# Editing a minibinder against a Massilia ABM domain-containing protein

The target was an ABM domain-containing protein from Massilia, and the sequence used may represent just one domain of it.

Target sequence: MPMMEWKSWDRRQEFAGRPILPGGARHCRTVAPPIRRKTMKPQVTIIATLYARAGQEAALAARMHQMSVESRKEAGCILYELQRSNDDPREFIMVEYWRDAEAVALHDASAHMAALVADLPALVDRPVAVRKYTPAG

Starting binder, 84 residues: MTLDELIEILEEAFEEVLEKHKGDERLKRVLRKMLPAIKKILRKMAKNPDADAEAEYQQYYQYLRRISSKLGEVMEIIYEELRQ

Folding the sequences together gives this model.
Amino acid sequence: MPMMEWKSWDRRQEFAGRPILPGGARHCRTVAPPIRRKTMKPQVTIIATLYARAGQEAALAARMHQMSVESRKEAGCILYELQRSNDDPREFIMVEYWRDAEAVALHDASAHMAALVADLPALVDRPVAVRKYTPAG
Amino acid sequence: MTLDELIEILEEAFEEVLEKHKGDERLKRVLRKMLPAIKKILRKMAKNPDADAEAEYQQYYQYLRRISSKLGEVMEIIYEELRQ
Repeated sequence: MPMMEWKSWDRRQEFAGRPILPGGARHCRTVAPPIRRKTMKPQVTIIATLYARAGQEAALAARMHQMSVESRKEAGCILYELQRSNDDPREFIMVEYWRDAEAVALHDASAHMAALVADLPALVDRPVAVRKYTPAG
Repeated sequence: MTLDELIEILEEAFEEVLEKHKGDERLKRVLRKMLPAIKKILRKMAKNPDADAEAEYQQYYQYLRRISSKLGEVMEIIYEELRQ
């Protein structure tokens, strides 16, 4: 399968966020993508690595899903997705795309972030490792 | 410095953070719960080497330094004092 150039895929390829129904009236052939989709390129990417205490893997995952619900409500949040390591069932990352550094600062100062931090000692066996990235090209 | 003096410095830095966020009652409530938890951790660390307490302290530190550089500096100073 040929690999599509990432930059060319990232442009002008937005499609409507709703599935097109069979027989679709919205499909009068040439449906332009809705212009209101969140397609902004993130200026800050965060990878937060979490390591569950033994036996707390399911509890950590559930807690981080709750965090994801709150974080996705933030206007500056483009993506907030929990991933589990294929190699270690206790290792998770949160992949986060933020509009800019101000969005990250608001996230850090949020009540749901503080609540998560207060809950984490029972769930993780070491401090969360947080790394920030900007577009490289 | 004594542990009590270090805790007083920590409390002062915490109050500054609470004042900075005085319009957010949910955040203030959570932060106010963190302070006693951190004091308990500090008392454990001052008594004996405690890898779990140190890891928990580092967890709070890594978060709190992101919302207040002054609180982060205070927490670093306290940690260094307790290691000696």

The site centred on a target helix running roughly from Asp108 to Pro121, rich in small and nonpolar side chains, and on the loop from Val124 to Val128. At the start, binder helix 2 lay against target Ala111, Ala114, Ala115 and Val117, while helix 3 stretched from target Asp108 to the loop.

All structures and binding effects were predicted from computer models, not measured. Each trial made one edit to the binder and compared it with the baseline, the best design up to that point.

## Trial 1: p.Arg66Asn

For the p.Arg66Asn variant, we expected binding to be much weaker than the baseline's. Binder Arg66, in helix 3, had rested against target Asp108 and formed a salt bridge with it. Asparagine is shorter and uncharged, so losing that pairing was a likely cause, although the variant could not be placed reliably on the target.

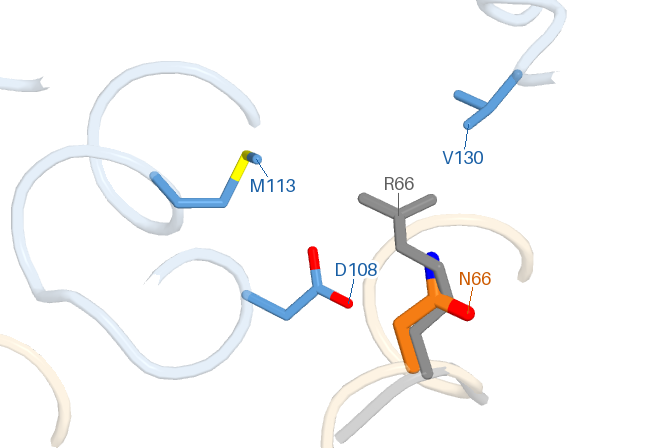
The p.Arg66Asn edit on the earlier pose, with the old side chain gray, the new one orange, and target Asp108, Met113 and Val130 blue. The close-ups each come from a single predicted structure, whose polar contacts are dashed; some don't hold up in repeat predictions, and the text doesn't count them.

## Trial 2: p.Leu27Glu

The predicted effect of p.Leu27Glu on binding was strongly negative. Binder Leu27, in helix 2, had covered target Ala111. No dependable binding arrangement emerged with glutamate, plausibly because an alanine methyl group offers nothing to compensate a charge held against it.

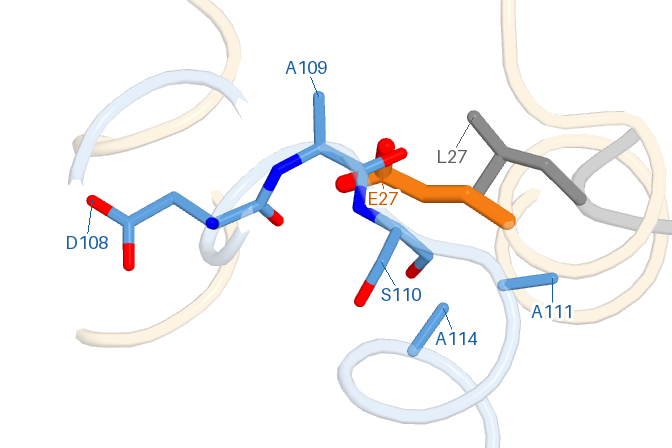
The p.Leu27Glu edit on the earlier pose, near target Ala109, Ser110 and Ala111.

## Trial 3: p.Met34His

Predicted affinity for the target fell sharply after p.Met34His. Binder Met34, further along helix 2, had nestled against target Ala114 and Val117. The variant's position on the target was uncertain, but a rigid, polar ring probably suited this greasy patch less well than flexible methionine.

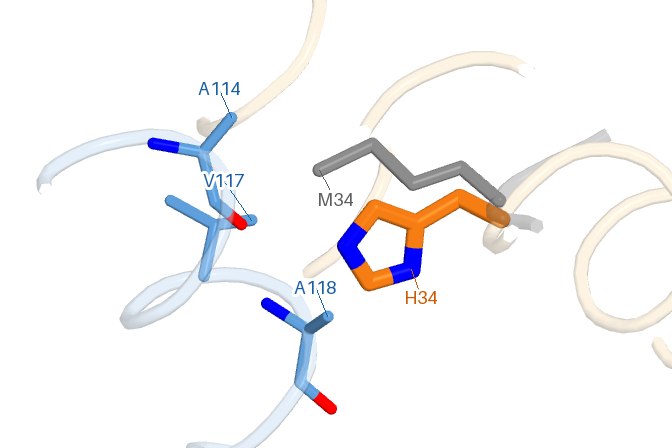
The p.Met34His edit on the earlier pose, near target Ala114, Val117 and Ala118.

## Trial 4: p.Ala55Leu

Compared with the baseline, p.Ala55Leu was predicted to enhance affinity. Binder Ala55, in helix 3, had only grazed target Pro127, whereas leucine lay along Asp125, Arg126 and Pro127. The larger side chain apparently filled vacant space beside the loop.

Elsewhere, salt bridges appeared from binder Arg26 to target Glu70 and from binder Asp52 to target Arg53, while binder Tyr63 lost its hydrogen bond to the backbone of target Asp108. The gain may therefore not have been purely local. This variant became the baseline.

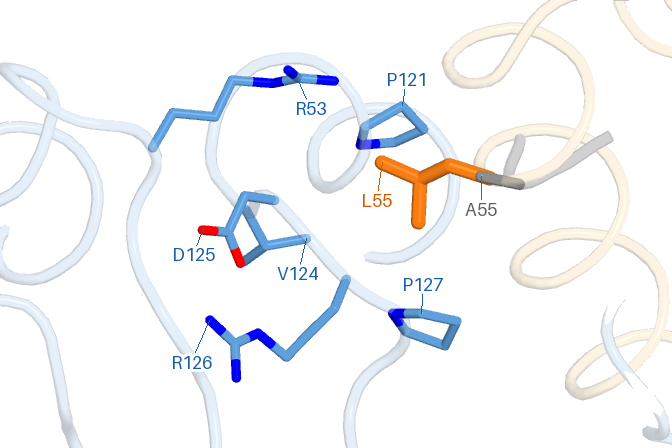
The p.Ala55Leu edit beside target Asp125, Arg126 and Pro127, with the old binder laid onto the new pose.

## Trial 5: p.Gln59Ile

With p.Gln59Ile, we expected stronger binding than the baseline's. In that baseline, binder Gln59 in helix 3 touched target Pro121; isoleucine kept this contact and also reached Leu120. Replacing a polar amide with branched hydrocarbon likely gave a better match to the nonpolar end of the target helix. The edit was carried forward.

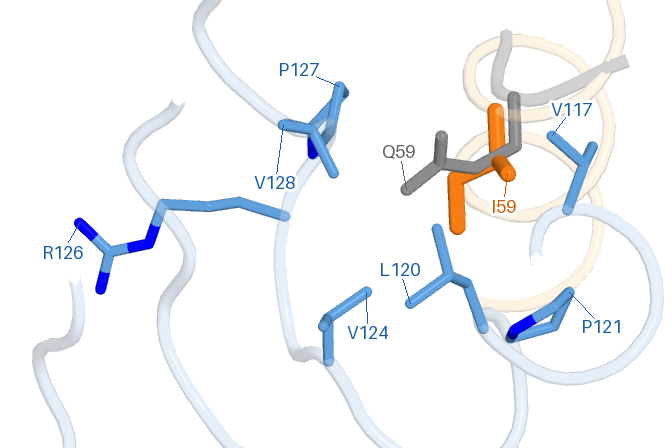
The p.Gln59Ile edit among target Val117, Leu120, Pro121 and Pro127.

## Trial 6: p.Ile59Ala

The computed effect of p.Ile59Ala on binding was large and negative. Alanine still touched target Pro121 but no longer reached Leu120. The binder moved, and although its Leu55 picked up target Val124, its Met34 left target Val117 and its Ile67 left target Asp108. Nonpolar character alone seemed insufficient at position 59 without the bulk to fill the space.

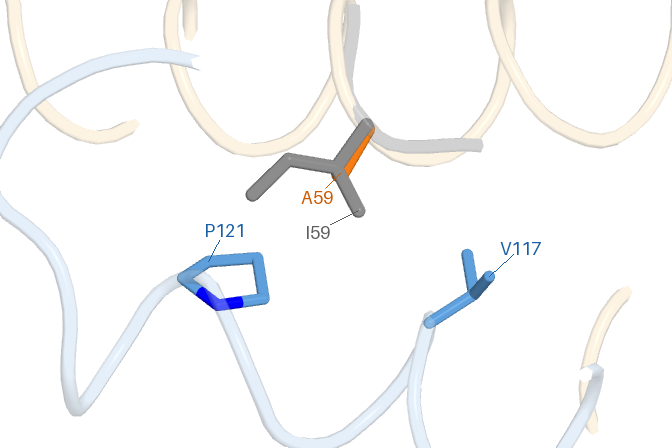
The p.Ile59Ala edit near target Val117 and Pro121, with the old binder laid onto the new pose.

## Trial 7: p.Ile67Glu

Modelled affinity after p.Ile67Glu was reduced. Binder Ile67, in helix 3, had leaned on target Asp108. Glutamate only skimmed Asp108 and Ala109, and the binder settled differently. Repulsion between the neighbouring carboxylates was a plausible explanation.

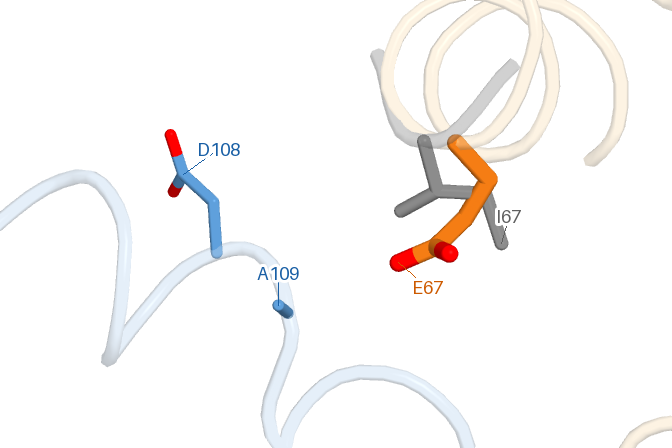
The p.Ile67Glu edit near target Asp108 and Ala109, with the old binder laid onto the new pose.

## Trial 8: p.Tyr57Asp

The p.Tyr57Asp edit was predicted to reduce affinity greatly relative to the baseline. Neither residue at this helix 3 position touched the target consistently, so direct contacts did not explain the loss. The binder was displaced, and its Asp52 lost the salt bridge to target Arg53. Aspartate, a poor helix former, may have unsettled the helix that carried much of the interface.

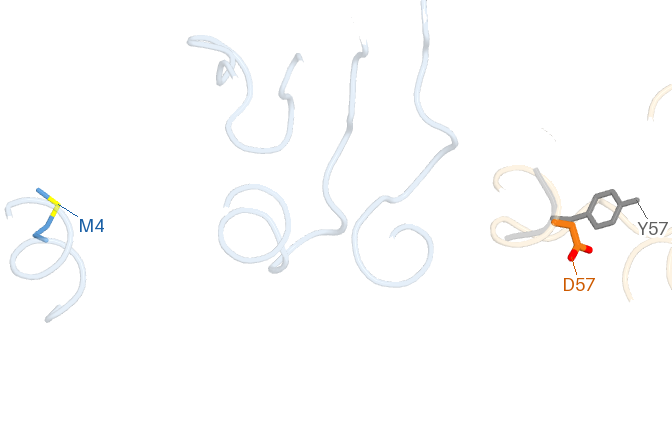
The p.Tyr57Asp edit, shown with target Met4.

## Trial 9: p.Asp52Asn

For p.Asp52Asn, expected binding was on par with the baseline's. The salt bridge from binder Asp52, in helix 3, to target Arg53 became a hydrogen bond, with some repositioning of the binder. A neutral polar partner seemed to serve about as well as a charged one. The baseline kept Asp52.

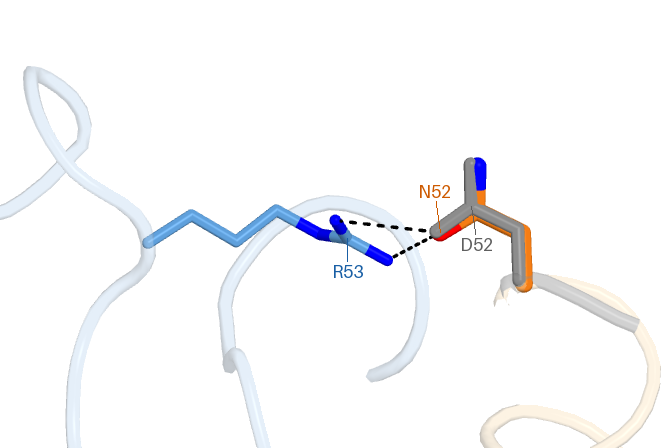
The p.Asp52Asn edit beside target Arg53.

## Trial 10: p.Ile59Met

The modelled effect of p.Ile59Met on binding was negative. Methionine retained target Leu120 and Pro121 and extended to Val124 and Pro127. The binder shifted, its Gln58 losing target Pro127 and its Ile67 gaining target Ala109. Wider reach brought no benefit, perhaps because compact isoleucine fitted the space better than a long, flexible chain.

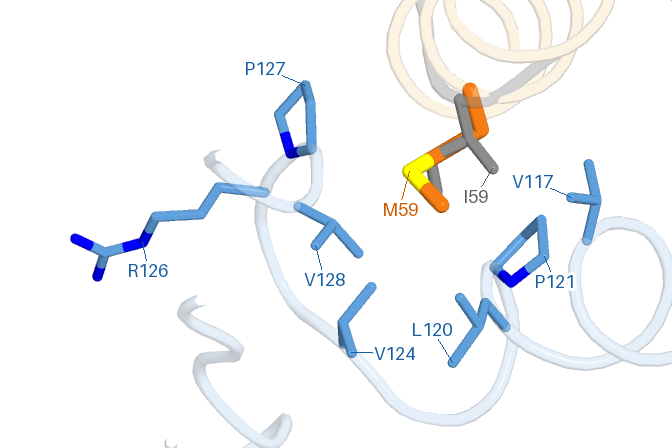
The p.Ile59Met edit among target Leu120, Pro121, Val124 and Pro127.

## Trial 11: p.Tyr79Phe

Predicted affinity after p.Tyr79Phe was essentially unchanged. Binder Tyr79, in helix 4, had touched target Met4, while phenylalanine found no lasting partner. The binder's placement changed and its Ile67 gained target Ala109. The tyrosine hydroxyl and the Met4 contact looked dispensable, but the edit offered no advantage and was not kept.

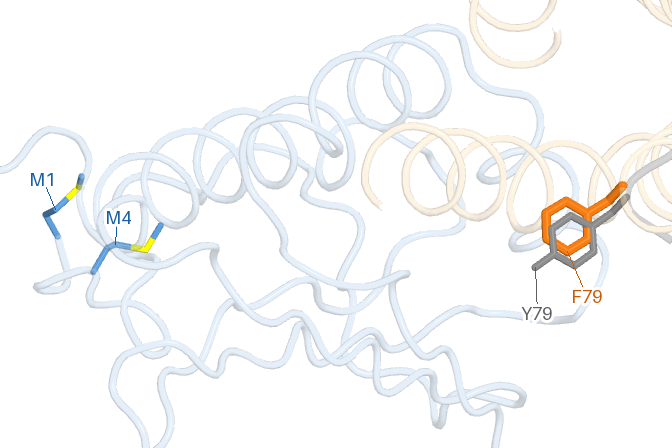
The p.Tyr79Phe edit, shown with target Met1 and Met4.

## Trial 12: p.Leu55Phe

Against the baseline, p.Leu55Phe was predicted to lower affinity. Phenylalanine kept leucine's contacts with target Asp125, Arg126 and Pro127 and added Val124, but the bridge from binder Asp52 to target Arg53 disappeared. Since trial 9 suggested that this charge pairing was replaceable, the ring's bulk or shape may have mattered too. Of the residues tried, mid-sized leucine appeared to fit the loop best.

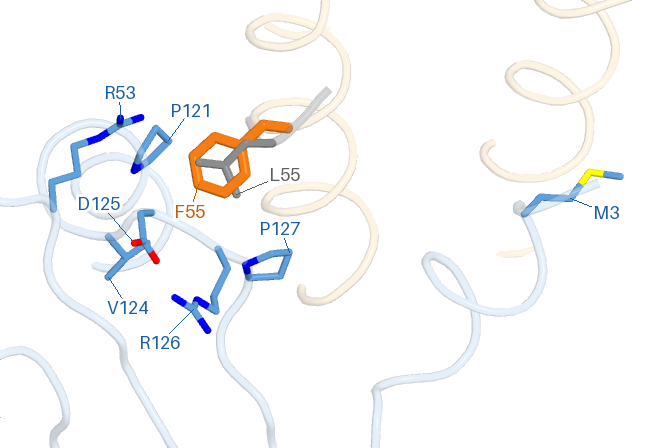
The p.Leu55Phe edit beside target Arg53 and the loop from Val124 to Pro127.

## Trial 13: p.Arg66His

For the p.Arg66His variant, we expected weaker binding than the baseline's. Histidine stayed against target Asp108 but formed no salt bridge, and as the binder moved, its Ile67 traded target Asp108 for Ala109. Together with the asparagine result, this suggested that position 66 benefited from arginine's reach and positive charge.

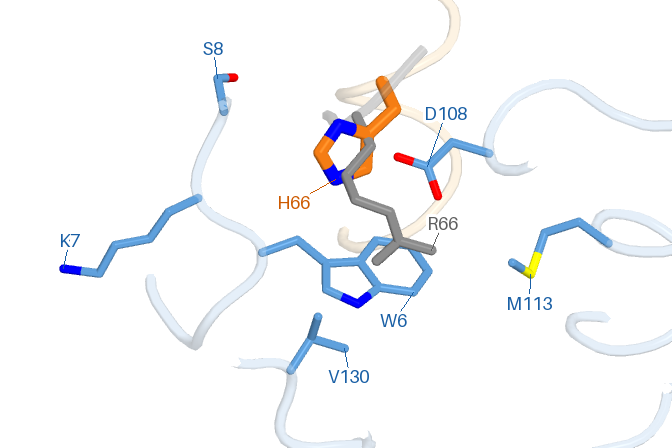
The p.Arg66His edit near target Asp108, Met113 and Val130.

## Trial 14: p.Arg26Tyr

The predicted effect of p.Arg26Tyr on binding was unfavorable. Both residues at this helix 2 position lay against target Ala111, so the local contact did not account for the difference, though the binder did shift. Arginine's charge may have helped near target Glu70, but the bridge seen in trial 4 was not evident in this baseline.

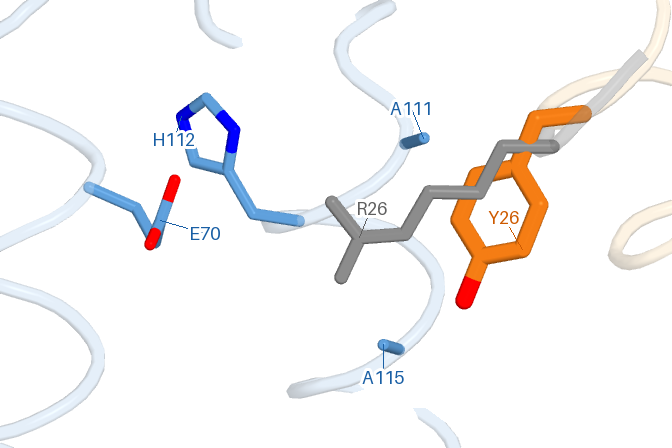
The p.Arg26Tyr edit near target Glu70, Ala111, His112 and Ala115.

## Trial 15: p.His21Phe

Computed affinity after p.His21Phe was improved. Binder His21, in helix 1, had only brushed target Ala109; phenylalanine settled against it as the binder adjusted its position. A nonpolar ring probably covered the alanine methyl group more favorably than polar imidazole. This variant became the baseline.

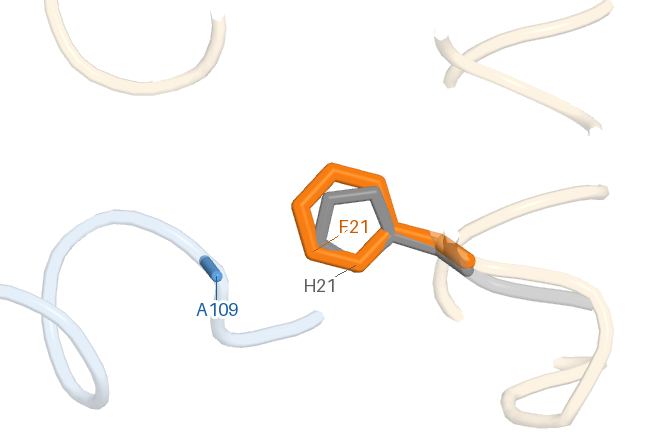
The p.His21Phe edit beside target Ala109.

## Trial 16: p.Ile59Ser

Relative to the baseline, p.Ile59Ser was predicted to reduce affinity severely. Isoleucine's contact with target Leu120 and Pro121 gave way to glancing approaches to Val117 and Pro121. Like alanine, serine was probably too small, and it also placed a hydroxyl in nonpolar surroundings.

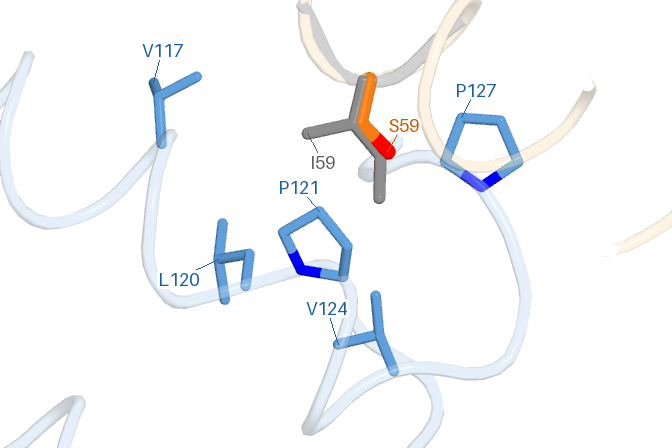
The p.Ile59Ser edit among target Val117, Leu120 and Pro121.

## Trial 17: p.Leu27Glu

With p.Leu27Glu, now made on the current baseline, we expected much weaker binding. This time the model placed the binder in an altered position, with glutamate against target Ser110 as well as leucine's partner, Ala111. A large loss on both backgrounds supported the inference that this spot accommodated a carboxylate poorly.

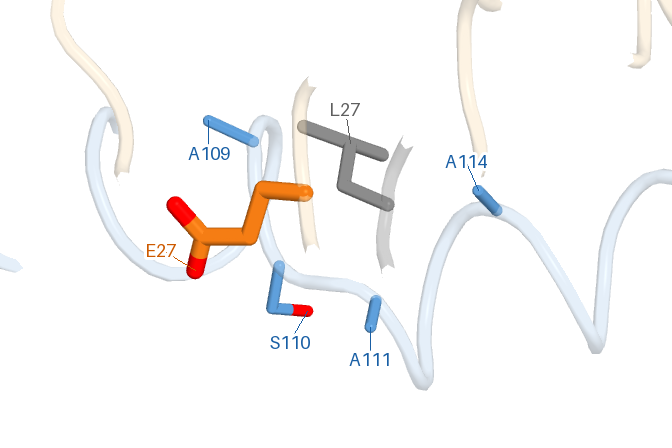
The p.Leu27Glu edit near target Ala109, Ser110, Ala111 and Ala114.

## Trial 18: p.Val30Phe

The computed effect of p.Val30Phe on binding was roughly neutral. Binder Val30, in helix 2, had touched target Ala114, and phenylalanine spread over Ala111, Ala114 and Ala115. The binder moved as well, so any benefit from the extra coverage may have been offset by making room for the ring. The baseline kept Val30.

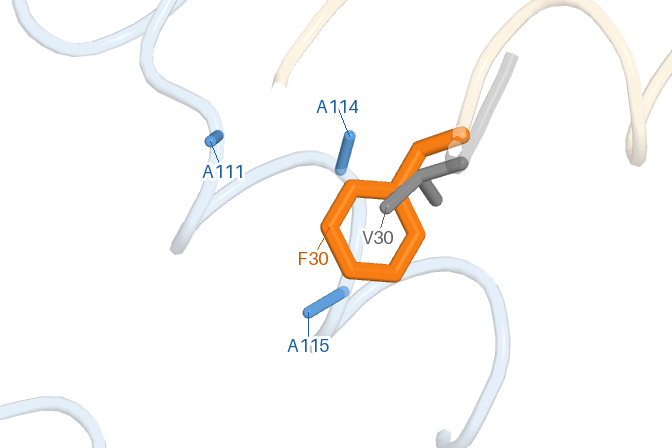
The p.Val30Phe edit against target Ala111, Ala114 and Ala115.

## Trial 19: p.Glu56Ala

Predicted affinity rose after p.Glu56Ala. Both residues at this helix 3 position touched target Pro121, and binder Ile67 lost its contact with target Asp108, so no new contact explained the gain. Removing a charge beside the nonpolar proline ring may have helped, as may alanine's strong preference for helices. The edit was kept.

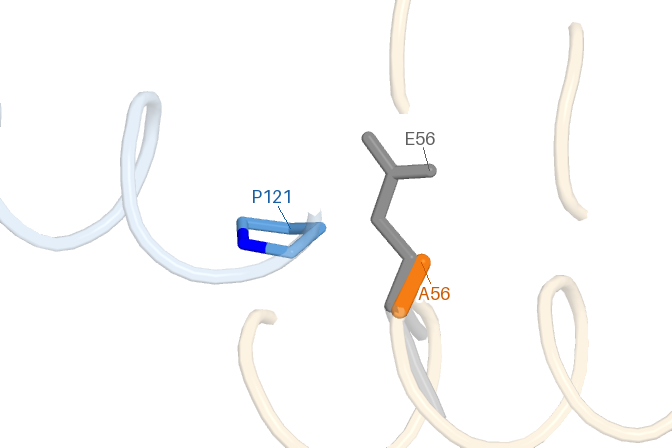
The p.Glu56Ala edit beside target Pro121, with the old binder laid onto the new pose.

## The final design

The best design overall combined p.His21Phe, p.Ala55Leu, p.Glu56Ala and p.Gln59Ile. It was predicted to bind far better than the starting binder, and its interface was modelled with confidence.

Final binder: MTLDELIEILEEAFEEVLEKFKGDERLKRVLRKMLPAIKKILRKMAKNPDADAELAYQIYYQYLRRISSKLGEVMEIIYEELRQ

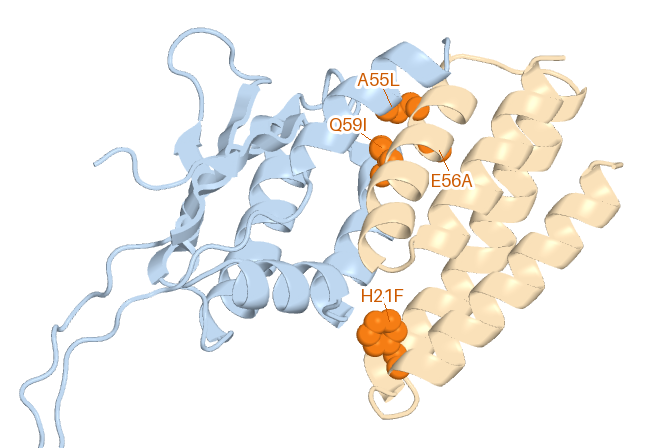
The final complex, with the target pale blue, the binder pale orange, and side chains that differ from the start as orange spheres.

## What this target wants from a binder

The predictions favored well-fitted nonpolar side chains along the target helix. At its beginning and middle, these were binder Phe21 on target Ala109, Leu27 on Ala111, and Met34 on Ala114 and Val117, with either valine or phenylalanine tolerated at binder position 30. At its end, they were binder Ile59 on target Leu120 and Pro121 and a small, uncharged Ala56 on Pro121, with binder Leu55 against the adjoining loop.

Among polar residues, the predictions favored arginine at binder position 66, paired with target Asp108, and arginine over tyrosine at 26. Either aspartate or asparagine at 52 suited target Arg53. Other contacts in the final model went untested: binder Tyr60 on target Val117, Tyr63 on Met113, Ala114 and Val117, Gln58 on Pro127, and a hydrogen bond from Gln62 to the Val128 backbone.

The predictions argued against acidic residues at binder positions 27, 57 and 67, histidine at 34, short neutral replacements at 66, and small residues at 59. They also disfavored phenylalanine at 55 and methionine at 59, both of which touched more of the target yet fared worse, suggesting that fit mattered more than reach.